# Mutating a minibinder against a KaiC-like domain-containing protein

The target was a KaiC-like domain-containing protein.

Target sequence: MFKRIDRELKKLPKNFVVGIATSSKSYKKTNIDVLNFLVNKQYAQGSYITANMPYTHLIDMFEKNCINTEKLHFIDCITKTTGAKLPKAKNCVFVSSPSHLTELSTALHDYITSSKGDDKFIHIDSLSTLRIHNKRRDVLRLVHYLSSKMKAFGLMGMVVSLNKETDKELIAELGHICDKIIYI

Starting binder sequence: MDKKKIKKELKKAKEEIKNNEKFEHLQHLASLVLSSLDDDDDSDEQFQQQVENADDFFRLFKKKKKEKKK

All structures and effects on binding were computed, not measured, and reflect how a model judged each predicted interface.

## 1. S35K and S36K

According to the model, S35K with S36K probably impaired recognition of the target severely. In the parent, here the starting design, binder Ser35 hydrogen-bonded to target Arg137 and Asp138, while binder Ser36 made a backbone hydrogen bond to target Lys135. The variant could not be placed reliably, so its contacts were unknown. Long, positive side chains on this stretch of the binder's second helix may have been crowded or repelled by the target's lysine and arginine. The parent was kept.

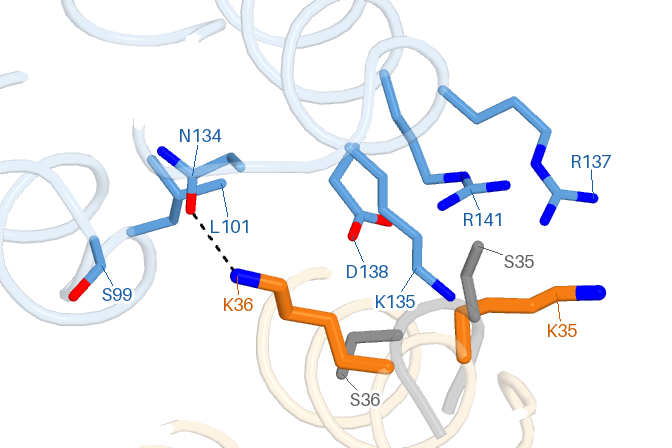
S35K and S36K near target Lys135, Arg137 and Asp138, with old side chains in gray, new ones in orange and target residues in blue. Only one of the repeated predictions is pictured each time, with dashes for its possible hydrogen bonds; a bond that most other predictions lack is treated as absent in the text.

## 2. E24L and Q50V

The predicted outcome of E24L with Q50V was a large loss of binding, and neither mutation was kept. Binder Glu24, in the second helix, had formed a salt bridge with target Lys149, whereas leucine only grazed target Tyr145. In the third helix, binder Gln50 had brushed target Lys135, and valine made no lasting contact. Nearby, binder His25 switched hydrogen-bond partners and binder His28 lost its packing against target Arg141. The missing salt bridge seemed the likeliest cause, although the mutations were not separated.

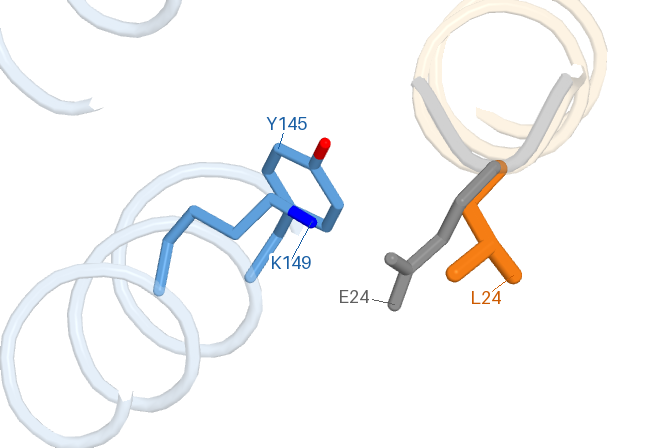
E24L beside target Tyr145 and Lys149.

## 3. E24F and L32K

E24F and L32K together greatly weakened predicted binding, so the parent stayed. Phenylalanine removed the charge that had paired with target Lys149. Lysine replaced binder Leu32, a second-helix residue that had rested against target Leu101, Asp138 and Arg141. No trustworthy arrangement of the complex emerged. Losing the salt bridge, forcing a charge into a packed site, or both could have been responsible.

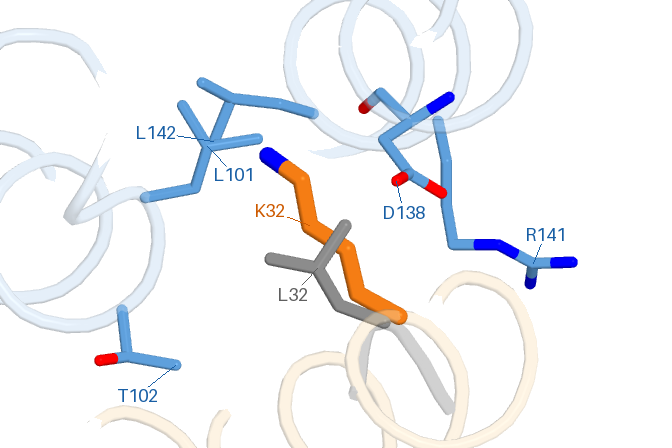
L32K, with the variant superimposed on the parent's pose, among target Leu101, Asp138, Arg141 and Leu142.

## 4. H28F

In the presence of H28F, modelled binding appeared enhanced. Binder His28, in the second helix, had hydrogen-bonded to target Ser105 and lain against target Arg141 and Tyr145. Phenylalanine gave up the hydrogen bond, kept that packing and also reached target Leu142. Binder Glu24 gained a hydrogen bond and packing with target Tyr145, although binder Leu32 no longer touched target Leu101.

A leucine, a tyrosine ring and the hydrocarbon stem of an arginine can form a largely nonpolar surface, which plausibly suited phenylalanine better than the more polar histidine. This variant became the parent.

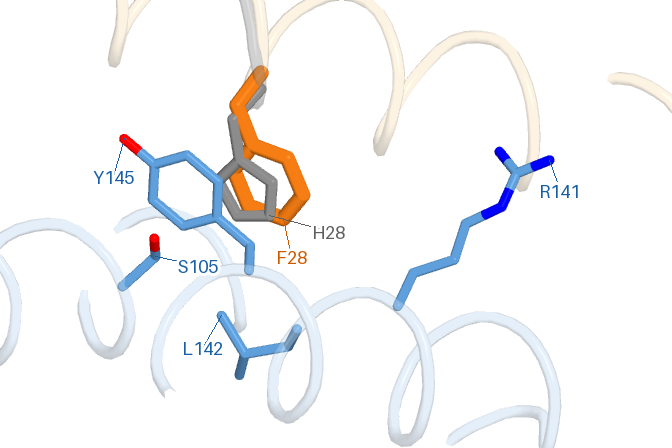
H28F with target Ser105, Arg141, Leu142 and Tyr145.

## 5. L32F and S36D

With L32F and S36D in place, the binder was predicted to fall far short of the parent, and both were dropped. Binder Phe32 touched target Leu101 and Arg141 as well as Asp138, but the neighboring binder Phe28 lost its packing against target Arg141 and Leu142. Binder Asp36 formed a salt bridge with target Lys135, yet put a negative charge beside target Asp138, which serine had hydrogen-bonded. Crowding between the rings or repulsion between the acids may have outweighed the new contacts.

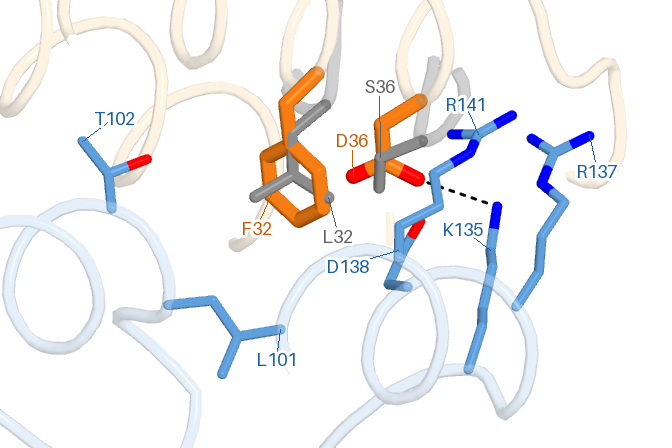
L32F and S36D near target Leu101, Lys135, Asp138 and Arg141.

## 6. V33L and D56F

V33L with D56F registered as a predicted improvement on the parent. In the second helix, binder Val33 had scarcely reached target Thr102, and the longer leucine settled against it. In the third helix, binder Asp56 had touched target His100 and hydrogen-bonded to Thr102, but sat near the like charge of target Glu103. Phenylalanine instead lay across target Thr102, Glu103 and Thr106. Binder Glu52 and Asn53 also gained hydrogen bonds, to target His100 and Thr102 respectively.

Relief of repulsion and fuller packing were both reasonable explanations, though neither mutation could be credited alone. Both joined H28F in the new parent.

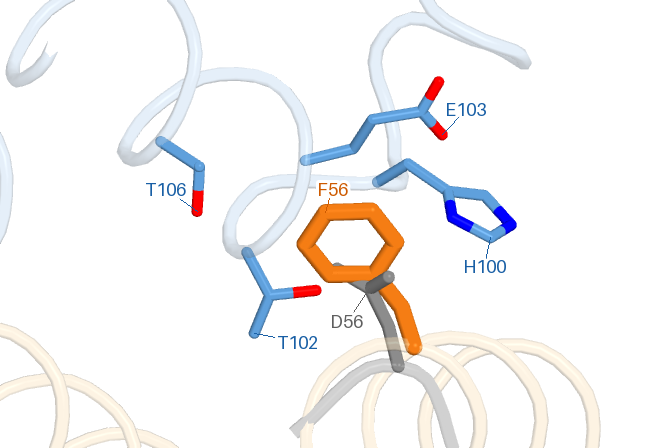
D56F with target His100, Thr102, Glu103 and Thr106.

## 7. S31N and K62E

By the model's estimate, S31N with K62E probably left recognition of the target intact. Binder Ser31, in the second helix, had only skimmed target Arg141, and asparagine found no regular partner. Binder position 62, in the third helix, had no lasting target contact with either charge, which probably explained why the reversal mattered little. The parent was retained.

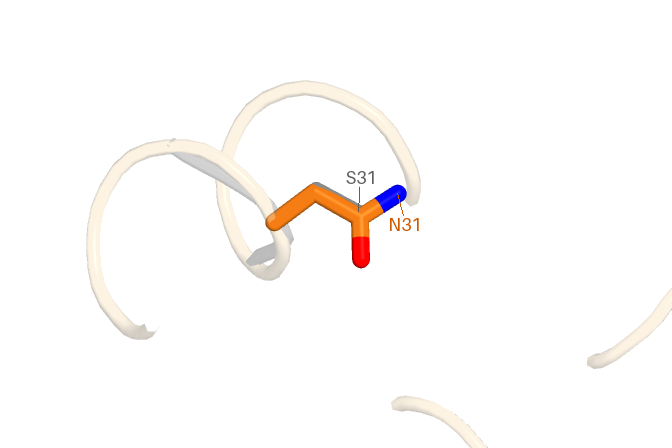
S31N, with no target residue near enough to draw.

## 8. S31N

The computed result of S31N alone was no real change in binding. Like the serine before it, binder Asn31 made only glancing contact with target Arg141. Together with the previous variant, this suggested a position on the rim of the interface, where small polar side chains were interchangeable. The mutation was not carried forward.

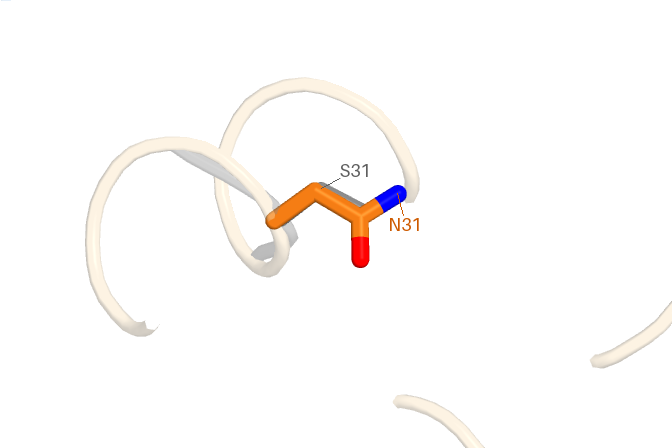
S31N, without any target residue in drawing range.

## 9. K65I

K65I left predicted binding essentially unchanged and was not adopted. Neither lysine nor isoleucine at this position in the binder's third helix engaged the target consistently. A hydrophobic side chain generally helps an interface when it has a surface to bury against, and this one apparently found none on the target.

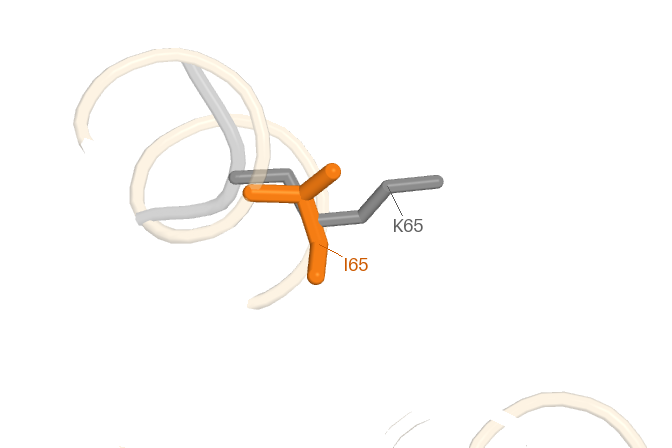
K65I, with no target residue close enough to show.

## 10. D2T

With D2T present, binding appeared unaffected in the model. Binder Asp2 lay in a loop at the start of the chain and had no stable contact with the target, nor did threonine. Removing its charge therefore seemed irrelevant to the interface, and the parent stood.

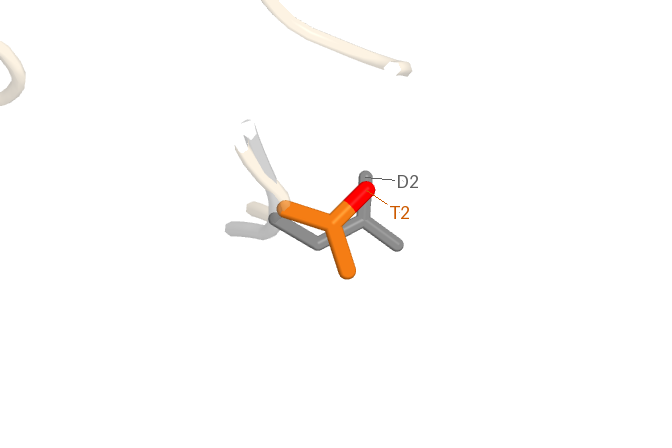
D2T, with the target's residues too distant to draw.

## 11. L32R and F56N

Carrying L32R and F56N, the binder underperformed the parent in the prediction. Binder Arg32 formed a salt bridge with target Asp138 and touched Leu101, replacing leucine's packing against target Asp138 and Arg141. Binder Asn56 still met target Thr102 and Glu103 but no longer reached Thr106, and binder Leu33 lost its contact with target Thr102. Thinner packing over the threonines may have cost more than the salt bridge returned, although the arginine could also have been unfavorable. Neither mutation was kept.

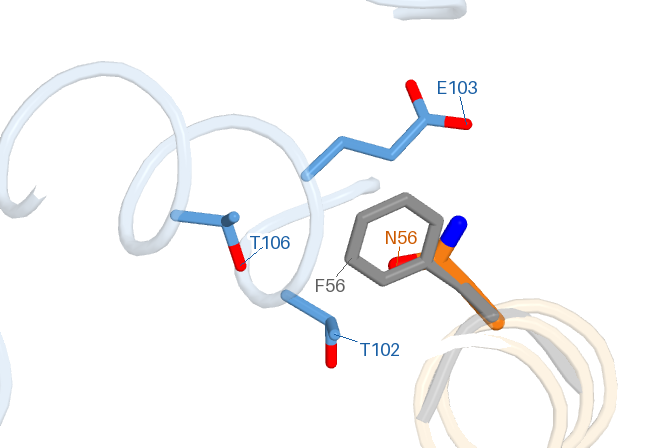
F56N beside target Thr102, Glu103 and Thr106.

## 12. S35D

For S35D, the computed verdict was no change from the parent. Binder Ser35 had hydrogen-bonded to target Arg137 and Arg141. Aspartate preserved the backbone hydrogen bond to Arg137 and exchanged the side-chain bonds for a salt bridge with Arg141. A small acid seemed compatible with this positive patch, but the trade was apparently even, perhaps because a charge is costly to pull out of water. The parent kept its serine.

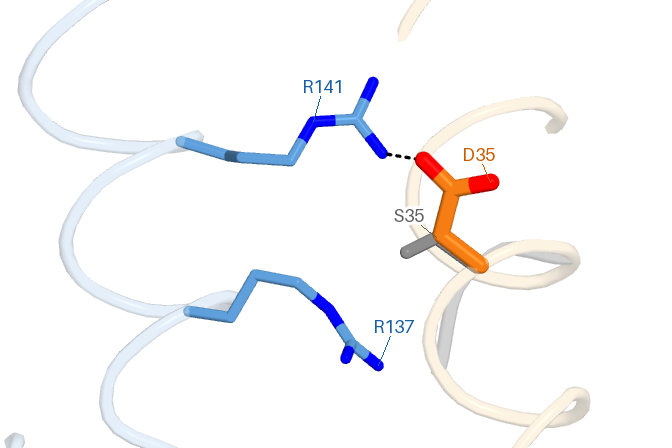
S35D next to target Arg137 and Arg141.

## 13. A30I

The model indicated that A30I probably preserved recognition of the target at the parent's level. Although binder position 30 belonged to the second helix, neither alanine nor isoleucine held a target contact. Binder Ser31 gained a hydrogen bond to target Arg141, and binder Ser35 came to rest against the same residue, but these additions brought no predicted benefit. The mutation was set aside.

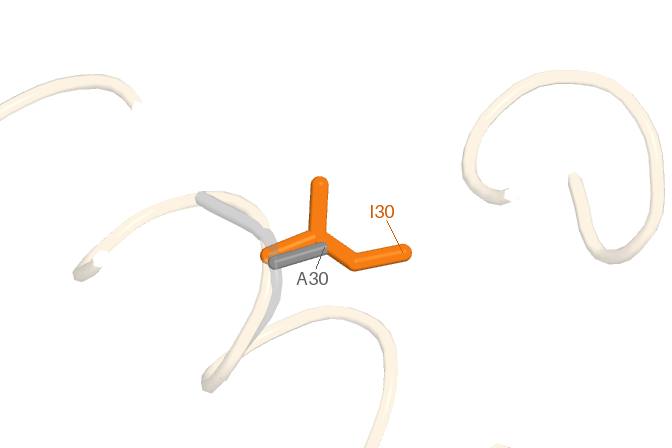
A30I, with no target residue near enough to appear.

## 14. S36Q

The expected consequence of S36Q was a loss of binding, and the parent remained. Binder Gln36 still hydrogen-bonded to target Asp138 and added packing there. However, the backbone hydrogen bonds from binder position 36 to target Lys135 and from binder Ser35 to target Arg137 disappeared. Contacts with target His100 also shifted away from binder Glu52. The larger side chain may have kept this end of the helix from seating closely, an idea consistent with the earlier variants containing S36K and S36D.

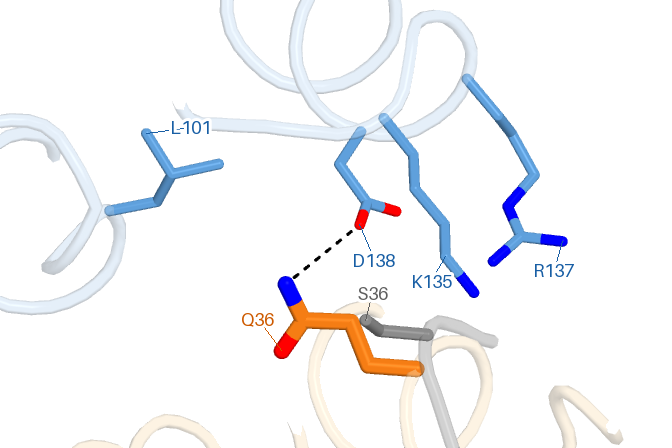
S36Q among target Leu101, Lys135, Arg137 and Asp138.

## 15. K11R

K11R made no appreciable difference to computed binding and was not retained. It conserved the positive charge at a site in the binder's first helix where neither residue had a persistent target partner. Elsewhere, binder Glu52 stopped packing against target His100, with no evident cost.

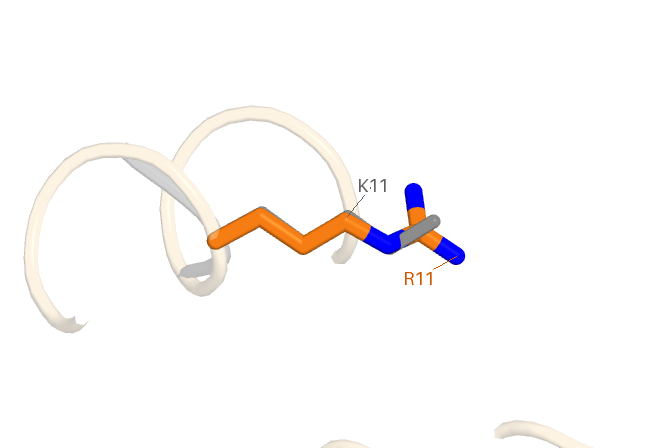
K11R, with no target residue lying close enough to include.

## 16. S31D and E52A

In the presence of S31D and E52A, predicted binding appeared much the same. Binder Asp31 only brushed target Arg141, despite their opposite charges. Binder Glu52, in the third helix, had hydrogen-bonded to and leaned on target His100, which alanine hardly reached. That interaction therefore seemed dispensable, unless the mutations offset each other. The parent was again kept.

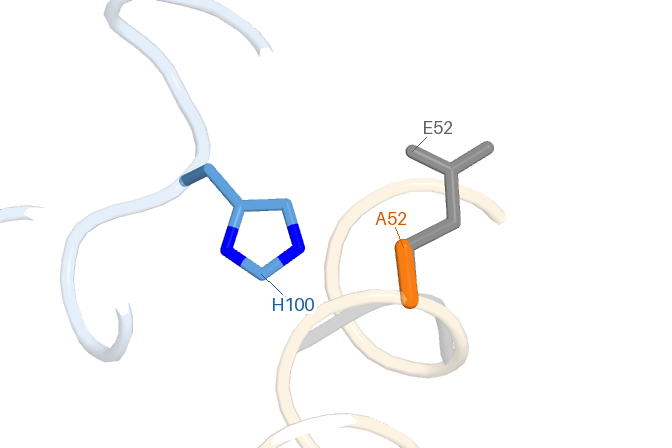
E52A beside target His100.

## 17. L32D

With L32D in place, the binder was predicted to do worse than the parent, which stayed. Aspartate exchanged leucine's packing for a salt bridge with target Arg141, but also sat close to the negative target Asp138. Binder Phe28 lost contact with target Arg141 and Leu142, and binder His25 changed hydrogen-bond partners.

With target residues of opposite charge flanking this site, either charge on the binder risked repulsion. A moderately sized nonpolar residue seemed the better fit, in keeping with the paired variants that carried lysine, arginine or the bulkier phenylalanine.

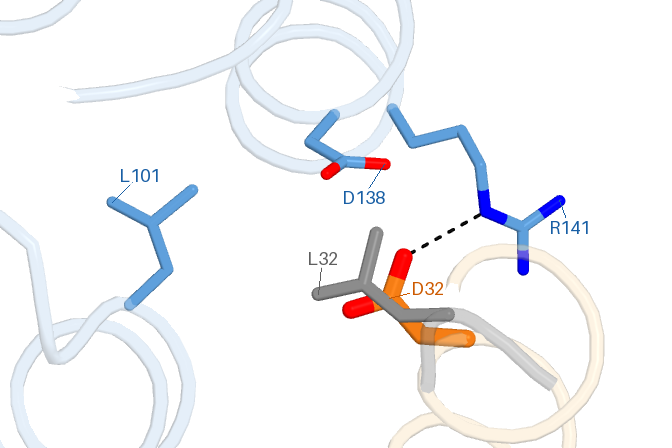
L32D with target Leu101, Asp138 and Arg141.

## 18. E24T and N53S

E24T with N53S came out as a large predicted regression from the parent. Binder Thr24 made only a hydrogen bond to target Lys149, where glutamate had formed a salt bridge and also engaged target Tyr145. Binder Asn53, in the third helix, had hydrogen-bonded to the target backbone at Ser99, Leu101 and Thr102, whereas serine merely rested against Thr102. Both replacements were polar but probably too short to reproduce the original interactions. Their separate costs were unknown, and neither was kept.

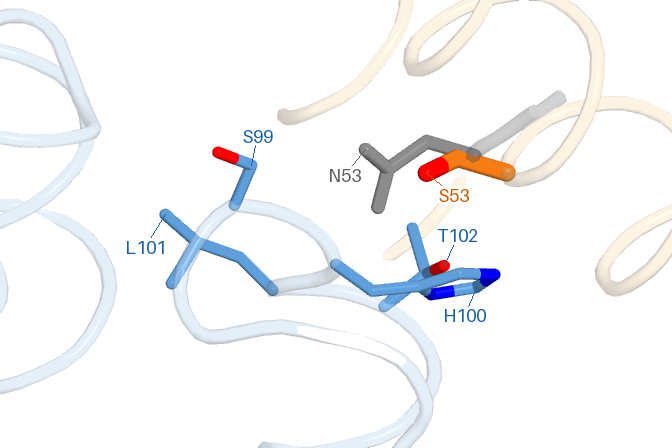
N53S near target Ser99, His100, Leu101 and Thr102.

## The final design and what the predictions favored

The best design overall was variant 6, which carried H28F, V33L and D56F. Its interface was modelled with confidence, and it was predicted to bind better than the starting design.

Final binder sequence: MDKKKIKKELKKAKEEIKNNEKFEHLQFLASLLLSSLDDDDDSDEQFQQQVENADFFFRLFKKKKKEKKK

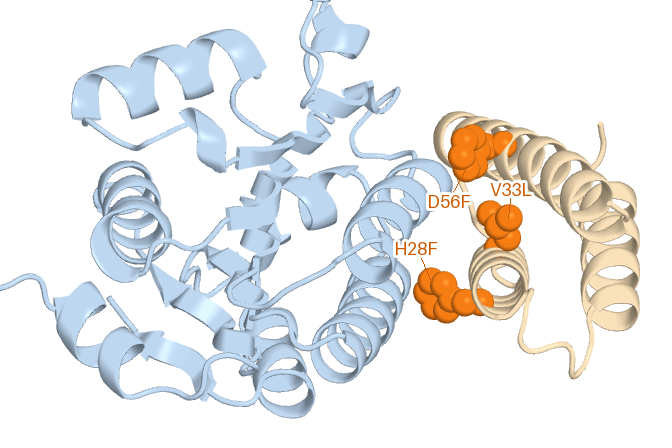
The whole final complex, with the target in pale blue, the binder in pale orange and the side chains changed by H28F, V33L and D56F as orange spheres.

The predictions favored nonpolar packing from the binder's second and third helices. Binder Phe28 covered target Arg141, Leu142 and Tyr145, with binder Leu32 alongside it against target Asp138 and Arg141. Binder Leu33 and Phe56, introduced together, covered the target surface around Thr102.

Polar contacts surrounded this packing. The favored design kept a small serine at binder position 36, and either serine or aspartate served at 35, facing the target's arginines. Binder Glu24 paired with target Lys149, and binder Asn53 bonded to the target backbone, although the evidence for both came only from paired mutations. The substitutions tried at binder positions 2, 11, 30, 31, 52, 62 and 65 mattered little.

The predictions argued against charge, and possibly extra bulk, at binder position 32, larger residues at 36, and lysines at 35 and 36 together. They also suggested keeping Glu24 and Asn53 in the binder and avoiding acidic side chains beside target Asp138 or Glu103.